# Fitting a minibinder to an ester cyclase

The site on this ester cyclase, from a Chloroflexota bacterium, mixes hydrophobic and charged side chains across a surface built largely of strands. A binder has to cover the greasy patches without stripping water from nearby charges and leaving them unpartnered.

Target sequence: MSDLTSRNKALMRRVYEELWNQARASQAVEIFDRPQGVERFVSQFLSSFPDLQHTIEEMIAEDDRVAVRFSARGTHTGQWLHFAPTGLSIQYTGVTLARFARDKIIAHETWWDKAGLMEQIMGGKQ

Starting binder, 65 residues: DPDVRGSLLASFPKSLLERIAERFPDIASDDKPAQRVSFSSDSDSDDEVDRPAKSFKAVLDKLLR

The two are predicted to dock like this:
Amino acid sequence: MSDLTSRNKALMRRVYEELWNQARASQAVEIFDRPQGVERFVSQFLSSFPDLQHTIEEMIAEDDRVAVRFSARGTHTGQWLHFAPTGLSIQYTGVTLARFARDKIIAHETWWDKAGLMEQIMGGKQ
Amino acid sequence: DPDVRGSLLASFPKSLLERIAERFPDIASDDKPAQRVSFSSDSDSDDEVDRPAKSFKAVLDKLLR
Repeated sequence: MSDLTSRNKALMRRVYEELWNQARASQAVEIFDRPQGVERFVSQFLSSFPDLQHTIEEMIAEDDRVAVRFSARGTHTGQWLHFAPTGLSIQYTGVTLARFARDKIIAHETWWDKAGLMEQIMGGKQ
Repeated sequence: DPDVRGSLLASFPKSLLERIAERFPDIASDDKPAQRVSFSSDSDSDDEVDRPAKSFKAVLDKLLR
């Protein structure tokens, strides 16, 4: 594993450990070349699920790219979309893809099971 | 295909796409769309808004053909 891929994986790990799991959205400035959208998204999502915790299930890297498969768990205690808080335990999975340059994330996208989360909240089956 | 053409996934090298396909299970039920959230500077608009998308697995399989 190259020194570059090790550094890129470490940066990606900080996204989950710091921004998400420690609710430190302001740390986006140290990790992303364009941190404002990320900071806003993380802050807003955590307002709906303030105890959200991500687990990295798999992380692979090649060249300047990293892919992560993650799971997340939390409790629906704030407004999310049109849904008033339900108090339900929730969980979902996803994949994040990232491209790096100059020790920063310069592009990323997440594919996640939003429909599954909506079904949990609407169905109340937990 | 807008889900394929504009995605960061489509820009990944084939060797990495093959590893993702081998090691990553589908993130949703087989026939349900995923949501894609992007914060890339490659768009004029803020990409933090979720977009409907085809299944992650379906897009990945298309890229590997």

All structures and outcomes here come from a computational model, and none is measured. Each variant is compared with the parent sequence, meaning the best design so far, and its changes carry forward only if it is favored. Target residues are labelled as such; all others belong to the binder.

## 1. p.Asp50Trp and p.Phe56Asn

This pair is disfavored by the calculation. Asp50, on a strand, forms a salt bridge with target Lys114, whereas tryptophan simply lies against target Trp112 and Lys114. In the third helix, Asn56 keeps the phenylalanine's contact with target Trp111 but loses target Val95. Either lost charge pairing or reduced hydrophobic cover could be responsible.

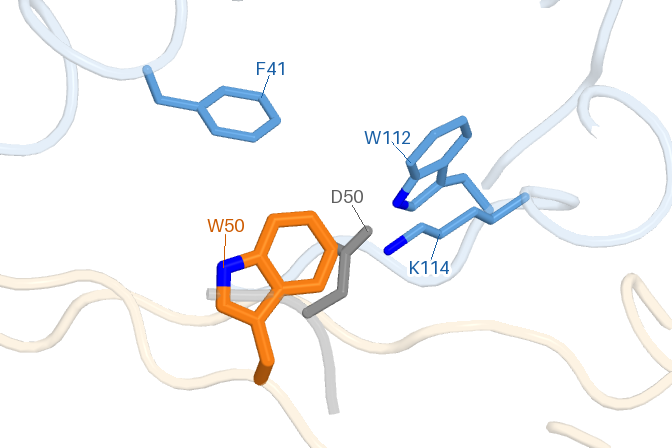
The p.Asp50Trp change, with the old side chain gray, the new one orange, and target Phe41, Trp112 and Lys114 blue. Each close-up shows one of several predicted models, with close polar atoms joined by dashes; some don't hold up in repeat predictions, and the text doesn't count them.

## 2. p.Leu9Asn and p.Glu48Asp

The calculation disfavors these two loop changes. Leu9 touches target Leu97 and makes a backbone hydrogen bond to target Glu109; asparagine gives up both and meets target Trp111. The shorter Asp48 loses target Phe41. A polar amide plausibly suits the leucine's surroundings poorly, though the effects are not separated.

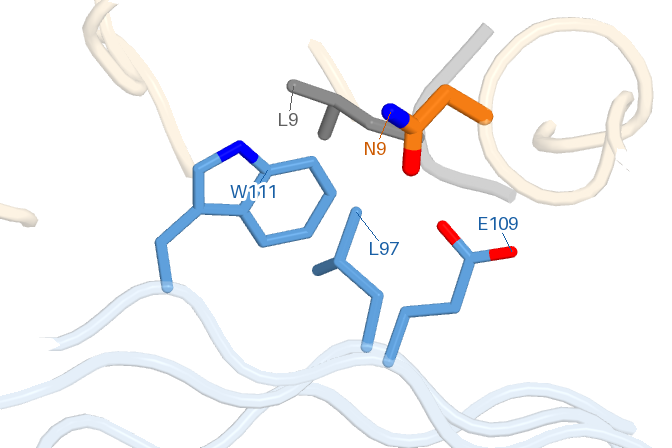
The p.Leu9Asn change beside target Leu97, Glu109 and Trp111.

## 3. p.Leu9Tyr and p.Phe12Tyr

The double tyrosine variant is strongly disfavored. Tyr9 keeps target Leu97 and adds target Trp111, but loses the backbone bond to target Glu109. Tyr12 preserves its loop contacts and hydrogen-bonds to the backbone of target Val66 and Ala98. Those new bonds may not repay the cost of taking hydroxyl groups out of water.

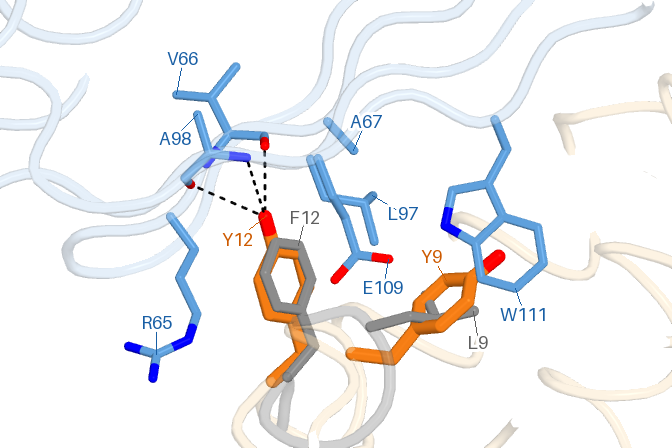
The p.Leu9Tyr and p.Phe12Tyr changes among target Arg65, Val66, Leu97, Ala98, Glu109 and Trp111.

## 4. p.Leu8Asp and p.Leu9Tyr

Together, these are disfavored. In its loop, Leu8 nestles among target Leu97, Ala98, Ala107, His108 and Glu109. Aspartate trades that packing for a salt bridge to target Arg99, probably a poor exchange. Tyr9 hydrogen-bonds to target Trp111 but again lacks the backbone bond to target Glu109.

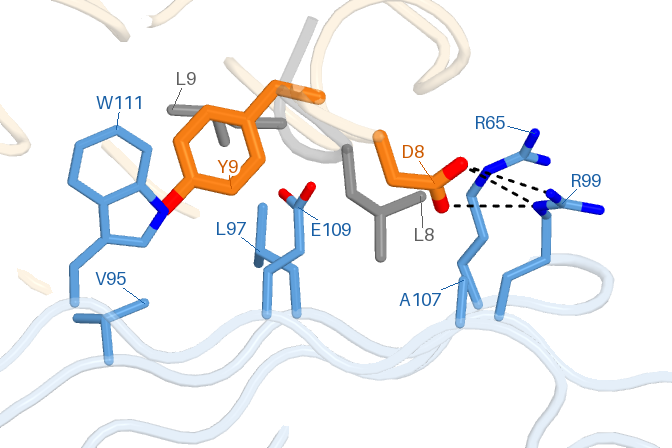
The p.Leu8Asp and p.Leu9Tyr changes near target Leu97, Arg99, Ala107, Glu109 and Trp111.

## 5. p.Leu16Met and p.Gln35Asn

The calculation is essentially indifferent to this pair. In the first helix, Met16 keeps leucine's contacts with target Ile60 and Glu62 and extends to target Ala61, Arg65 and Val66. Strand residue Asn35 retains the backbone bond to target Trp112 but stops packing against it. Gain and loss may cancel, or both may be unimportant.

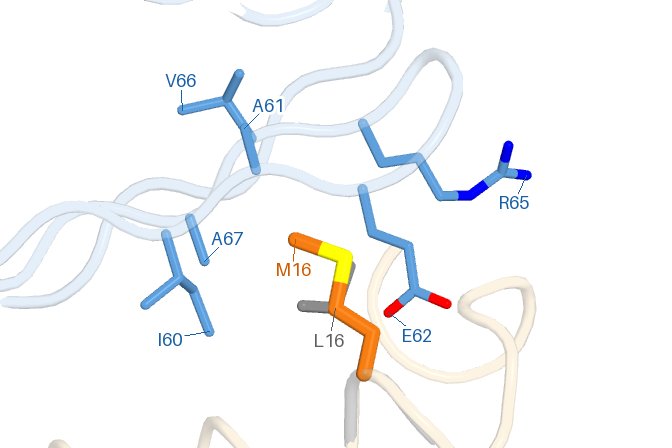
The p.Leu16Met change with target Ile60, Ala61, Glu62, Arg65 and Val66.

## 6. p.Leu9Gln and p.Ser11Arg

This variant is disfavored by the calculation. Gln9 loses both of leucine's contacts and finds no lasting replacement. Arg11 keeps only the backbone bond of serine's two hydrogen bonds to target Arg65, and brings positive charge near target Arg99. Lost packing and repulsion could both unsettle this loop.

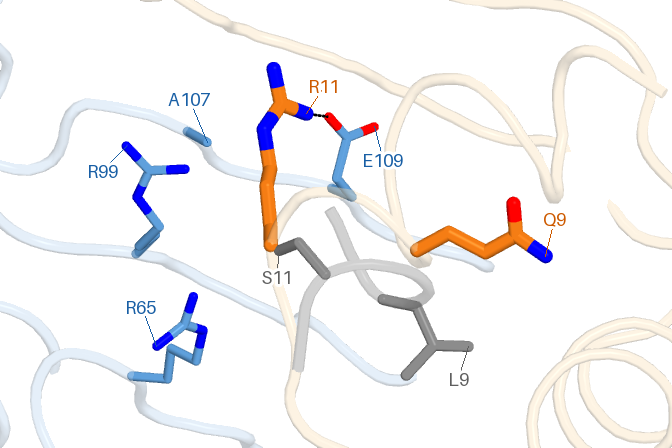
The p.Leu9Gln and p.Ser11Arg changes near target Arg65, Arg99 and Glu109, with the old binder overlaid on the new pose.

## 7. p.Leu16Phe and p.Arg23Lys

These first-helix changes are neither favored nor disfavored. Phe16 reaches beyond leucine's contacts to target Ala61, Arg65, Val66 and Ala67. Lys23 still touches target Glu58 but loses that salt bridge and the contact with target Ile60. Position 16 appears to have room for a ring.

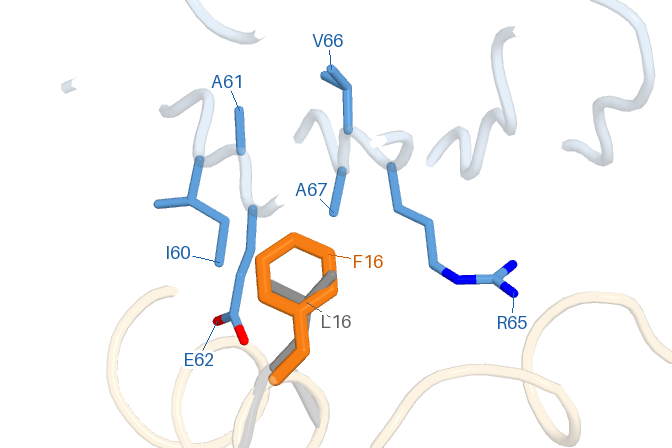
The p.Leu16Phe change with target Ile60, Glu62, Arg65, Val66 and Ala67.

## 8. p.Ile27Leu and p.Glu48Asp

The result is about level with the parent sequence. In the second helix, Leu27 keeps target Gly94 and Val95 but loses target Thr93, Trp111 and Trp112. Asp48 again leaves target Phe41. Its tolerance here suggests that p.Leu9Asn is the costlier change in variant 2.

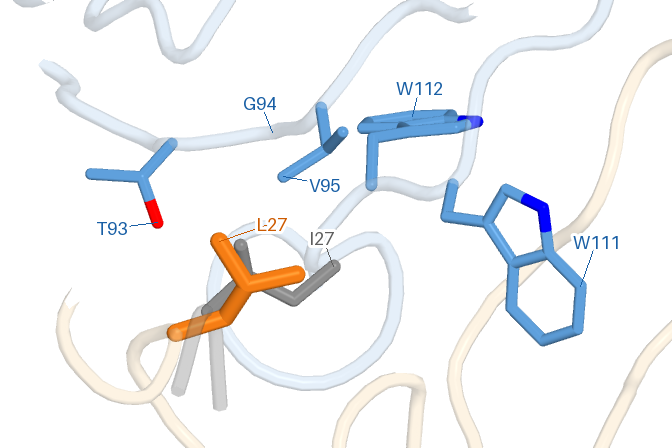
The p.Ile27Leu change beside target Thr93, Gly94, Val95, Trp111 and Trp112.

## 9. p.Ile20Tyr and p.Ser38Tyr

The calculation disfavors this pair by a wide margin. Ile20, in the first helix, touches target Ala67, and tyrosine adds target Ile60 and Leu97. On the first strand, Tyr38 rests against target Glu109 as serine does. The contacts do not explain so large a penalty, though crowding or hydroxyl burial might.

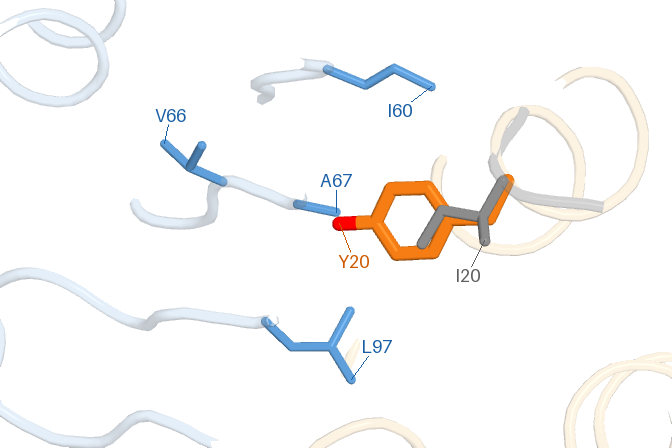
The p.Ile20Tyr change among target Ile60, Val66, Ala67 and Leu97.

## 10. p.Arg23Lys and p.Ile27Phe

No clear preference emerges. Lys23 loses target Ile60 but this time preserves the salt bridge to target Glu58. Phe27 lies over target Thr93, Gly94 and Val95, giving up a backbone hydrogen bond and target Trp111 and Trp112. Position 27 seems to accept several hydrophobic shapes.

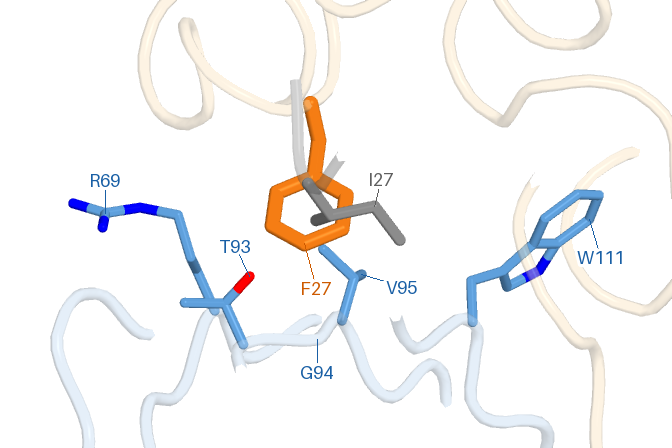
The p.Ile27Phe change near target Thr93, Gly94 and Val95, with the old binder overlaid on the new pose.

## 11. p.Leu16Met and p.Glu48Phe

This combination is favored by the calculation and becomes the parent sequence. Met16 again adds target Ala61, Arg65 and Val66. Phe48 leaves target Phe41 and only grazes target Gly37, while elsewhere Ser41 gains hydrogen bonds to target Asp33 and Ile106. Since Met16 also occurs in a neutral variant, Phe48 may help indirectly, but neither change is tested alone.

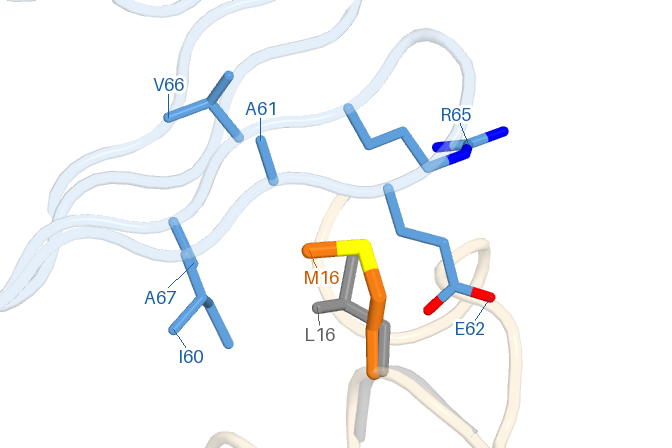
The p.Leu16Met change against target Ile60, Ala61, Glu62, Arg65 and Val66.

## 12. p.Leu9Arg and p.Ser38Lys

Adding these positive charges is strongly disfavored. Arg9 forms a salt bridge with target Glu109 and touches target Trp111, but leaves target Leu97. Positions 8 and 9 both lose their backbone bonds to target Glu109, which Lys38, like serine, merely touches. Charge pairing apparently cannot replace the loop's original fit.

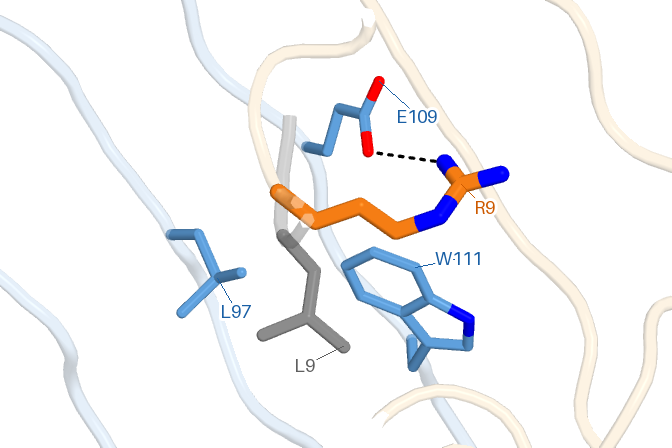
The p.Leu9Arg change beside target Leu97, Glu109 and Trp111.

## 13. p.Arg23Lys and p.Gln35Phe

The calculation finds little difference from the parent sequence. Lys23 keeps target Ile60 but loses target Glu58. Phe35 shifts its packing from target Trp112 to target Met118, retaining target Lys114 and the backbone bond to target Trp112. That bond survives both replacements at position 35, perhaps explaining their tolerance.

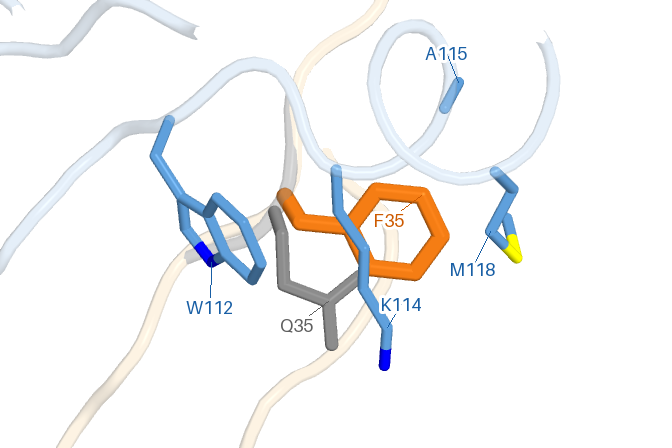
The p.Gln35Phe change with target Trp112, Lys114, Ala115 and Met118.

## 14. p.Phe12Leu and p.Lys54Phe

These loop changes are disfavored. Leu12 holds target Arg65 and Leu97 but no longer reaches target Val66. Position 54 only brushes target Trp111 with either side chain, so losing the broad ring at position 12 is the likelier, though unproven, cause.

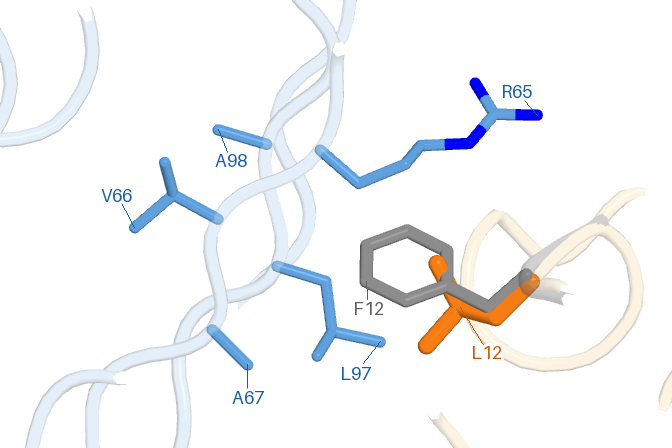
The p.Phe12Leu change among target Arg65, Val66 and Leu97.

## 15. p.Ala34Phe and p.Asp50Glu

The calculation favors this pair, and both enter the parent sequence. Loop residue Ala34 touches only target Trp111, whereas phenylalanine also covers target Trp112 and Asp113. Asp50 by now just skims target Phe41; the longer glutamate restores the salt bridge to target Lys114. Wider packing and better reach may both contribute.

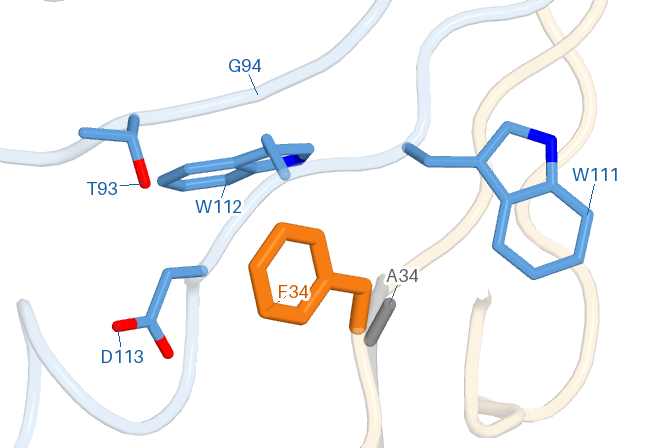
The p.Ala34Phe change beside target Trp111, Trp112 and Asp113.

## 16. p.Arg19Lys and p.Ser45Glu

This variant comes out roughly neutral. In the first helix, Lys19 keeps target Ile60 and the salt bridge to target Glu62, losing a hydrogen bond to the backbone of target Ala61. Loop position 45 still bonds to target Arg34 through its own backbone. The more useful interactions seem to survive.

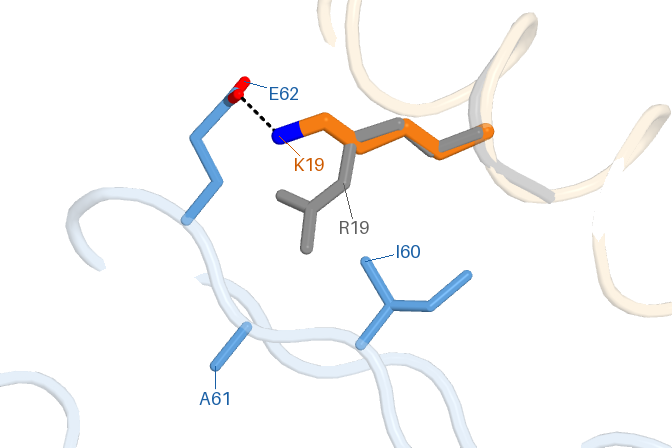
The p.Arg19Lys change with target Ile60, Ala61 and Glu62.

## 17. p.Gly6Asn and p.Phe34Gln

The pair is heavily disfavored by the calculation. Loop residue Gly6 has no stable contact, and asparagine scarcely reaches target Glu109. Gln34 reduces the ring's packing to glancing contacts with target Trp111 and Trp112, while Lys32 loses its salt bridge to target Asp113. This supports a role for Phe34, although losing glycine's flexibility could also matter.

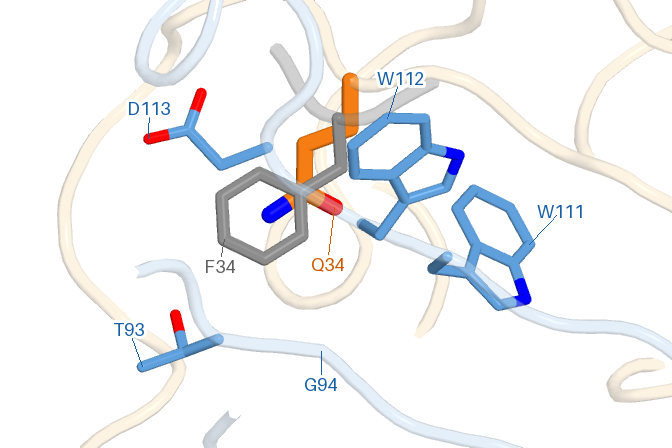
The p.Phe34Gln change near target Trp111, Trp112 and Asp113.

## 18. p.Ser29Asn and p.Ser43Trp

These changes are favored and carried forward. Position 29, in the second helix, has no persistent target contact before or after. Loop residue Trp43 keeps serine's backbone bond to target Arg34. Elsewhere, Ser7 gains a hydrogen bond to target Glu109 and Phe48 settles against target Gly37, but the changed residues' own contacts leave the gain unexplained.

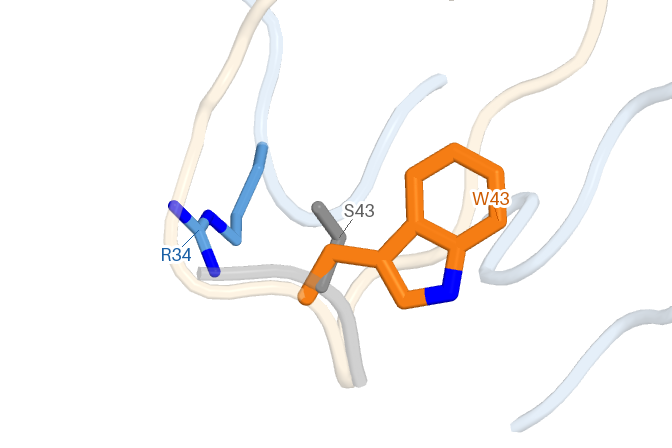
The p.Ser43Trp change beside target Arg34.

## The resulting design and what the target wants

Variant 18 is the best overall, strongly favored over the start and with a confidently predicted interface. It carries p.Leu16Met, p.Ser29Asn, p.Ala34Phe, p.Ser43Trp, p.Glu48Phe and p.Asp50Glu.

Final sequence: DPDVRGSLLASFPKSMLERIAERFPDIANDDKPFQRVSFSSDWDSDDFVERPAKSFKAVLDKLLR

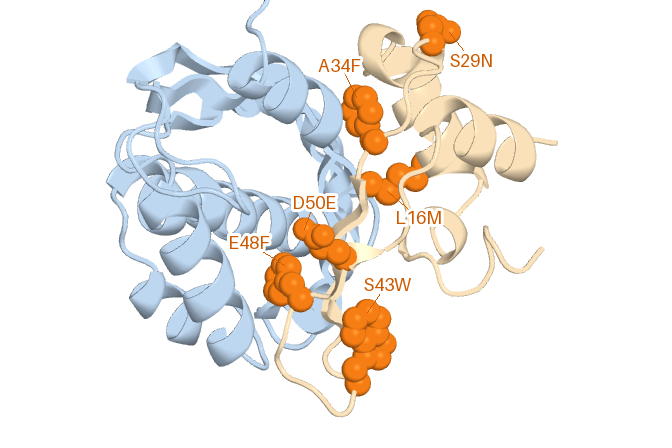
The final complex, with the target pale blue, the binder pale orange, and side chains that differ from the start as orange spheres.

The predictions favor hydrophobic cover of target Leu97 by Leu8, Leu9 and Phe12, with both leucines' backbone bonds to target Glu109 intact. They also favor designs with an aromatic ring at position 34 over target Trp111 and Trp112, and glutamate at position 50 reaching target Lys114. Phe48 ends up against target Val38 and Phe41, Phe24 and Phe56 cover target Val95, and positions 35, 37 and 39 pair backbone to backbone with a target strand.

Positions 16 and 27 accept varied hydrophobic side chains, and positions 19 and 23 accept lysine or arginine opposite target Glu62 and Glu58. Because changes come in pairs, individual assignments remain inferences. With that caution, the predictions favor avoiding polar or charged replacements at positions 8, 9, 34 and 56, tyrosine at 9, 12 or 20, a smaller side chain at 12, and positive charge beside target Arg99.